# A nanobody against a Rieske domain-containing protein

Target, a Rieske domain-containing protein or one domain of it: MFIALERLINLDEGYRRSFQVAGRSLLLLVVEGQPVLLENRCPHQGASLHDASLQGRVLRCARHGVEFDLRSGQALNAQCTGLSLLHTAYDGDRIGVDL

Starting nanobody (VHH), 124 residues: QVQLQESGGGLVQAGGSLKLSCTASGLISSLQLMGWFRQIARKKREFVASIRVKTGRTNYLDSVKGRFIISRDDAKNTLYLQMNSLKPEDTAVYYCAAFRRDYDDYDDGDKTYWGQGTQVTVSS

This is the structural model for those sequences.
Amino acid sequence: MFIALERLINLDEGYRRSFQVAGRSLLLLVVEGQPVLLENRCPHQGASLHDASLQGRVLRCARHGVEFDLRSGQALNAQCTGLSLLHTAYDGDRIGVDL
Amino acid sequence: QVQLQESGGGLVQAGGSLKLSCTASGLISSLQLMGWFRQIARKKREFVASIRVKTGRTNYLDSVKGRFIISRDDAKNTLYLQMNSLKPEDTAVYYCAAFRRDYDDYDDGDKTYWGQGTQVTVSS
């Protein structure tokens, strides 16, 4: 089932927004023109990633400073599981997710 | 207020290439995003690629990354899609789209404009 999140025209560089979808917190980012959709929860200890810092494609959790590569989701400076990356879906001029 | 005219579709063998063009006319100075979409019969229009008019930043559907290149010629107000290494699953009607923010409180808000589409058929 497609769930719309955002209009394509709004996906400017630096876009960041969290969404509550079917009991899940999702984070949508635009980095180097690319939308990235992920669970809004740090794999380390579950902190929200909404306030995470971003340099290039590296997302750094604000709670404990664990860094993740946004392409692979892998943790770069800690031994924990990676980000839960979701595939984006499209319907007309909307981006969203199939759940 | 914005007219889009596509060209360049056709029949091509798998592994081949095509280049689509889309010329924009009308009230085009406020366009912010342009893109290509495709539609297989009885399915929703699928995003293929987009380009931000001001910055040139591009975005691609994962399955076309590395094979398709979106570009824009500002002087000609023409959007292109270079399609390489075509596969039968790329067969679709391809639509040009343009997106404009509407800042007038009396309008419906943001506007999306679509071309009429051009057929791309990739034979095995």

The site centered on the target's helical residues L8, I9 and N10, flanked by R7 and D12, and extended to its G33–P35 and Y90–R94 segments. In the starting nanobody, L33 and F37 lay against target L8, while F99, R101 and D110 surrounded target I9. R52 hydrogen-bonded to the backbone of target L8, I9 and L11 and formed a salt bridge with target D12.

Residues belong to the nanobody unless marked as the target's, and numbering is sequential along each chain, with no antibody scheme applied. All structures and changes in binding were computed predictions, not laboratory measurements.

## The CDRs around target R7, I9 and G33

The combination Q32K, N59T, D107P and D110Y was predicted to stabilize the complex and became the best design so far. In CDR1, Q32 had only grazed target I9, whereas K32 packed against it and paired its positive charge with target D12. In CDR2, N59 had rested on target Q34 and P35; T59 instead met target G33 and hydrogen-bonded to its backbone. In CDR3, Y110 exchanged the aspartate's salt bridge with target R7 for packing and stayed against target I9. Position 107 had no steady contact either way. Framework R45 also gained a backbone hydrogen bond with target G92, but no single change could be credited.

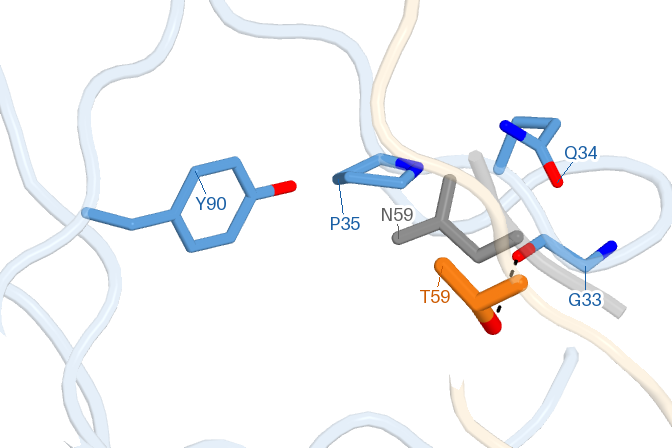
N59T beside target G33, Q34, P35 and Y90, with the old side chain in gray, the new one in orange and target residues in blue. Each close-up shows one of several predicted models, with close polar atoms joined by dashes; some don't hold up in repeat predictions, and the text doesn't count them.

K32N, L33A, D108Y and Y110D were predicted to be very harmful, leaving no reliable binding arrangement. The replaced residues had supplied salt bridges from K32 to target D12 and from D108 to target R7, along with packing on target L8 and I9. Losing charge pairing and nonpolar surface together was a plausible cause.

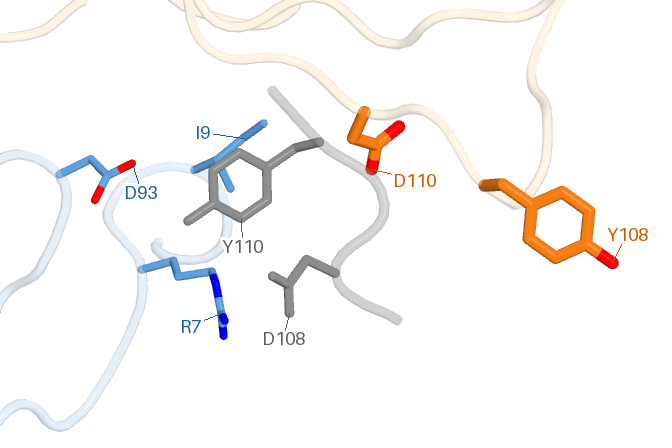
Y110D and D108Y laid onto the earlier design's pose, near target R7, I9 and D93.

With R57L, T59S, D108N and Y110R, the complex was predicted to be strongly destabilized. L57 touched target E13 but lacked the arginine's salt bridge, S59 lost the hydrogen bond to target G33, and N108 let go of target R7. R110 kept the tyrosine's packing partners and hydrogen-bonded to target N10. However, it put a positive charge beside target R7 just as the neighboring negative charge disappeared, probably an unfavorable exchange.

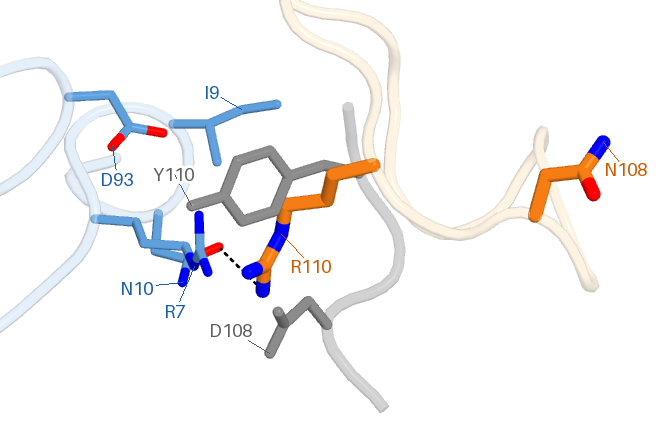
Y110R and D108N with target R7, I9, N10 and D93.

R57S with Y106D was predicted to be harmful. R57 had paired with target E13 and lain against target G33, which the short serine scarcely reached. Position 106 made no lasting contact before or after. Some contacts formed elsewhere, but R52 lost its packing on target I9 and Y60 its backbone hydrogen bond to target Q34, so the cost may have extended beyond the replaced side chains.

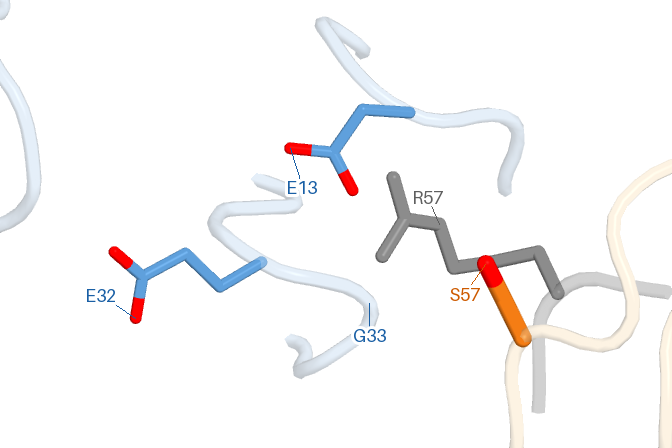
R57S near target E13, E32 and G33.

A variant carrying L33P, D108V and Y110M was predicted to destabilize the complex greatly and could not be placed with confidence. L33 had covered target L8, and both D108 and Y110 had engaged target R7. Proline may have distorted the CDR1 backbone, while valine could not supply the aspartate's charge.

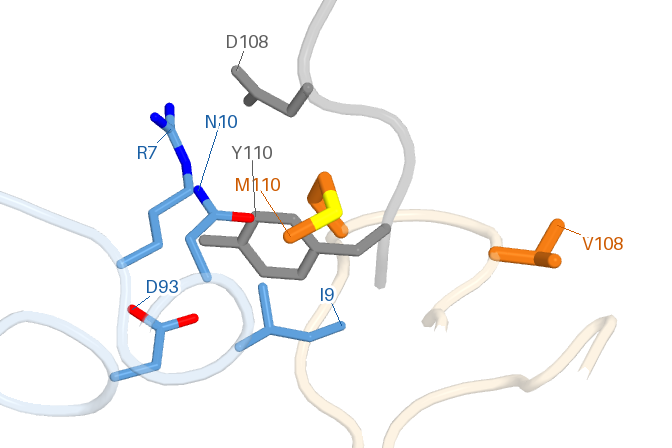
Y110M and D108V overlaid on the earlier design's pose, with target R7, I9, N10 and D93.

The pair Y110N and T112H was predicted to be harmful. N110 no longer lay against target R7 and I9, and H112 only brushed target D93, to which threonine had hydrogen-bonded. A new salt bridge between D102 and target R7 apparently did not make up for losing the broad ring and the small hydrogen-bond donor.

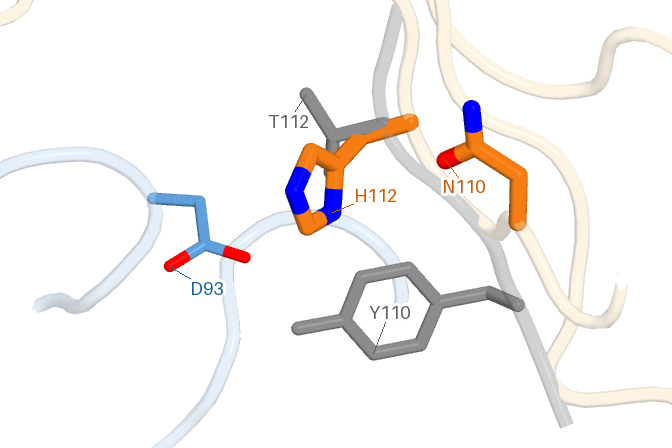
Y110N and T112H near target D93, with the old binder laid onto the new pose.

## CDR2 and the target's L8–D12 segment

R52D, T58I and D108L were predicted to destabilize the complex severely, and no dependable pose emerged. T58 had hardly met the target, but R52 and D108 had each formed a salt bridge. Aspartate at 52 could not donate arginine's hydrogen bonds to the target backbone and would probably repel target D12.

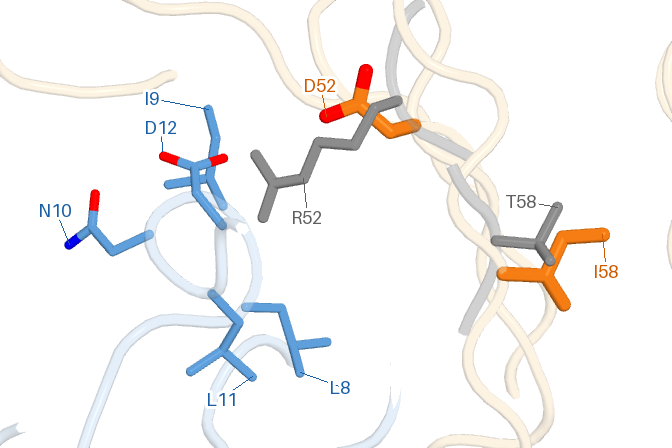
R52D and T58I with target residues L8 through D12.

The prediction for R52E with Y110L was also very harmful, with the nanobody's placement uncertain. Glutamate again reversed the charge that had faced target D12, while leucine removed the aromatic ring from target R7 and I9. Keeping D108 was not enough to preserve the modelled interface.

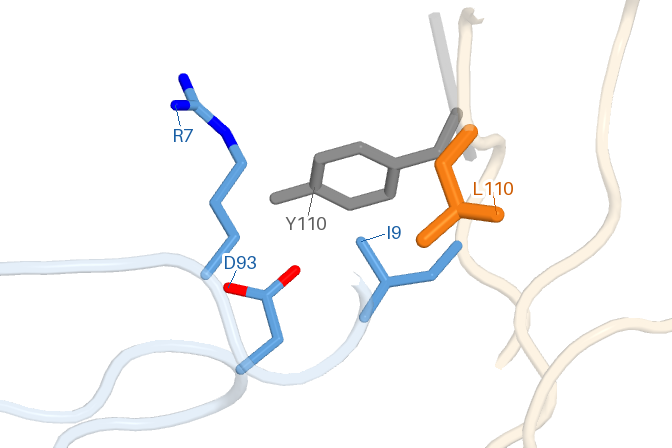
Y110L laid onto the earlier design's pose, beside target R7, I9 and D93.

Together, R52L, R57G, F99W and Y110H were predicted to be harmless but no improvement, and were not carried forward. L52 retained packing on target I9 without arginine's polar bonds, and G57 lost the salt bridge to target E13. W99 kept target D93 but left target I9, while H110 had no steady partner. The nanobody shifted, with T58 hydrogen-bonding to target G33 and Q34 and T59 reaching target L8. This alternative fit may have offset the losses, suggesting that R52 and Y110 mattered to one pose rather than to every possible pose.

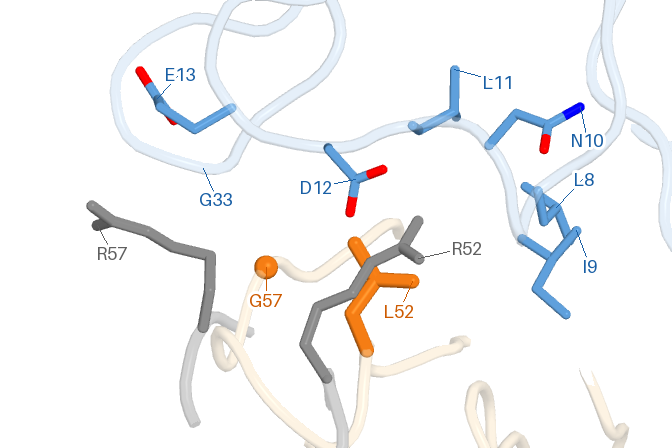
R52L and R57G with target L8 through E13 and G33.

L33V, R52K, F99L and Y110F were predicted to be highly destabilizing and gave no trustworthy arrangement. Each was chemically conservative, but together they trimmed the side chains covering target L8 and I9. Lysine kept the charge at 52 without arginine's flat, branched set of hydrogen-bond donors, which may have been needed to span the target backbone in this pose.

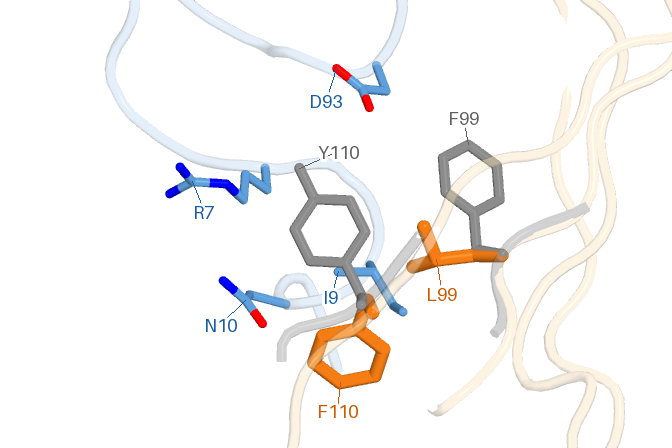
Y110F and F99L superimposed on the earlier design's pose, with target R7, I9, N10 and D93.

Combining R52P, R57S, T58A and D108L was predicted to do great harm, and the binding geometry was unresolved. The variant removed the charged partners of target D12, E13 and R7 at once. Proline also had no donor for the target backbone and may have altered the shape of CDR2.

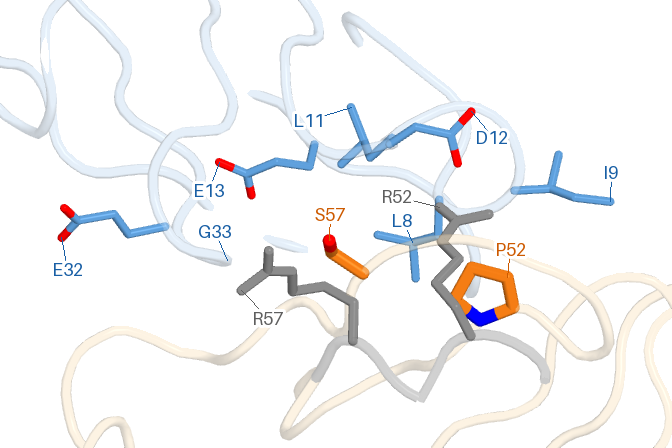
R52P and R57S with target L8, I9, L11, D12, E13, E32 and G33.

R52V, F99L, D108V and Y110S were predicted to destabilize the complex sharply, again without a credible pose. R52, F99 and Y110 had all touched target I9, and each became smaller. The two valines also removed the charges facing target D12 and R7, so both packing and electrostatics probably suffered.

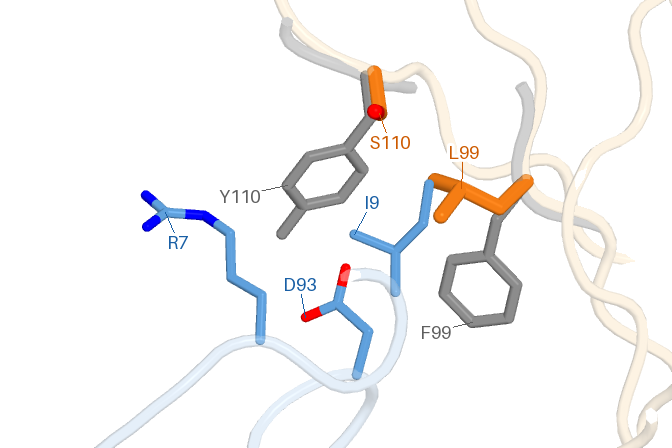
Y110S and F99L laid onto the earlier design's pose, near target R7, I9 and D93.

R57S with T59N was predicted to be harmful. Serine again gave up the salt bridge to target E13, and the restored N59 rested on target P35 instead of hydrogen-bonding to target G33. As in the variant pairing R57S with Y106D, R52 stopped packing against target I9 and Y60 lost its bond to target Q34. The recurrence pointed toward serine, although it was never tested alone.

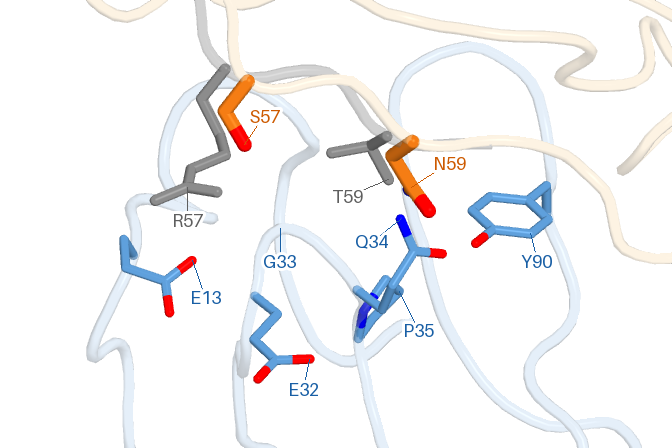
T59N and R57S beside target E13, E32 through P35, and Y90.

For K32I, R52V and T112K, a large destabilization was predicted, with no reliable placement. K32 and R52 had both paired with target D12, and their nonpolar replacements could not do so. Lysine at 112 might in principle have suited target D93, the threonine's partner, but it did not rescue the variant.

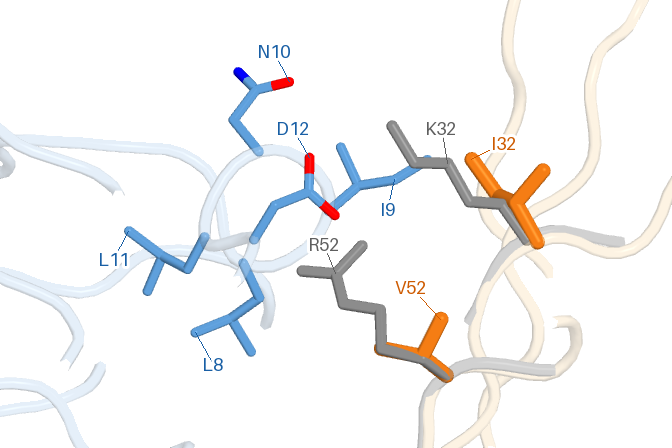
R52V and K32I overlaid on the earlier design's pose, with target L8 through D12.

## CDR3 and the rim of the interface

F99I, R100E and D102I were predicted to be helpful, and this variant became the best design so far. I99 kept the phenylalanine's contact with target I9 but not that with target D93. Positions 100 and 102 had lacked steady contacts; afterward E100 just grazed target I9 and I102 still had no partner. Between them, unchanged R101 gained packing on target I9 and a hydrogen bond to target N10. The benefit may therefore have come indirectly, through a better seated loop.

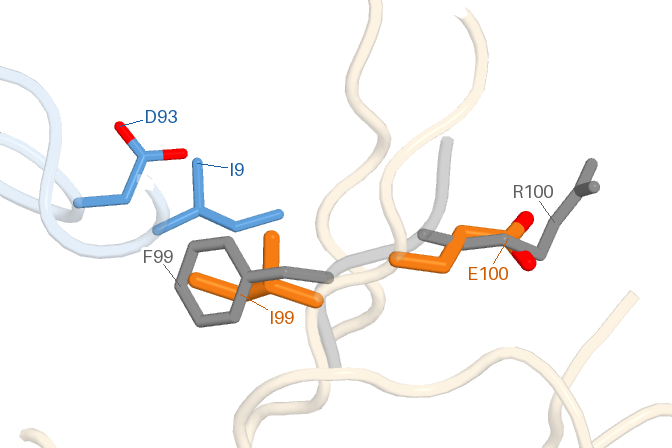
F99I and R100E near target I9 and D93.

On that background, R57T with Y106D was predicted to stabilize the complex further, and both were carried forward. T57 gave up the salt bridge to target E13 and packing on target E32, retaining only a faint touch on target G33. Position 106 still had no steady contact, so the contacts did not explain the gain. The earlier pairing of R57S with Y106D had been predicted to be harmful, and either threonine's extra methyl group or the altered CDR3 could have made the difference.

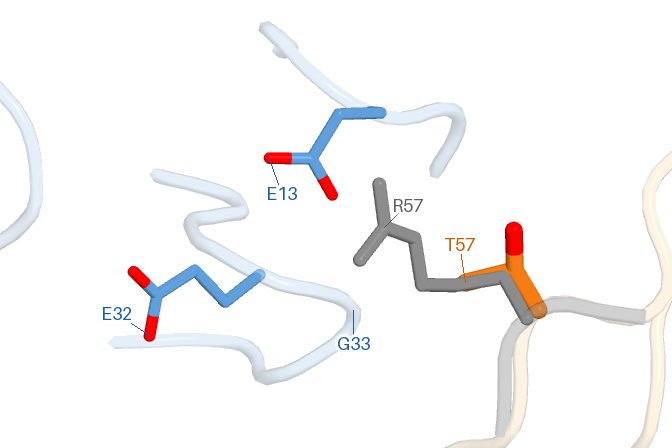
R57T beside target E13, E32 and G33.

R101T and P107D were predicted to destabilize the complex and were not kept. T101 still lay against target I9 but lost arginine's hydrogen bond to target N10. P107 had lightly touched target R7 and N10, whereas D107 made no steady contact. The lost bond, a more flexible loop, or both could have been responsible.

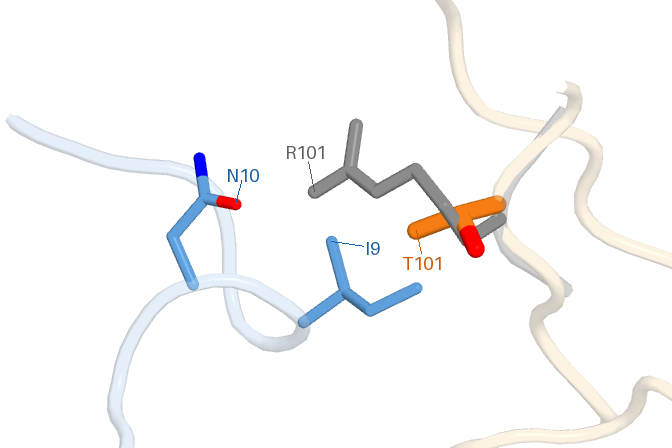
R101T with target I9 and N10.

## The interface as a whole

The best design overall carried Q32K, R57T, N59T, F99I, R100E, D102I, Y106D, D107P and D110Y. It was predicted to form a far more stable complex than the starting nanobody, with a confidently modelled interface.

Final sequence: QVQLQESGGGLVQAGGSLKLSCTASGLISSLKLMGWFRQIARKKREFVASIRVKTGTTTYLDSVKGRFIISRDDAKNTLYLQMNSLKPEDTAVYYCAAIERIYDDDPDGYKTYWGQGTQVTVSS

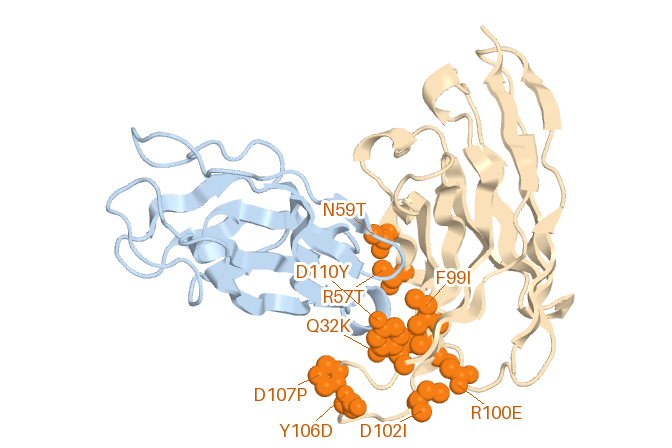
The final complex, with the target in pale blue, the nanobody in pale orange and side chains that differ from the start as orange spheres.

The predictions favored a nonpolar cover for target L8 and I9, edged by complementary charges. L33, F37 and F47 enclosed target L8, while K32, I99, R101 and the aromatic Y110 surrounded target I9. Positive side chains at 32 and 52 suited target D12, with arginine at 52 also bonding to the target backbone. The acidic D108 paired with target R7 and R94. Hydrogen bonds came from the long R101 to target N10 and from small threonines at 59 and 112 to target G33 and D93, while the framework lay along target Y90–G92.

The predictions argued against an acid at 52, a positive charge at 110 beside target R7, a smaller residue at 33, or loss of the acid at 108. All were tested only alongside other replacements, so each warning remained an inference. The salt bridge from position 57 was dispensable in the final background, where threonine served. Arginine was the favored choice at 52, since its replacement was predicted to be harmless only once, with leucine in a shifted pose.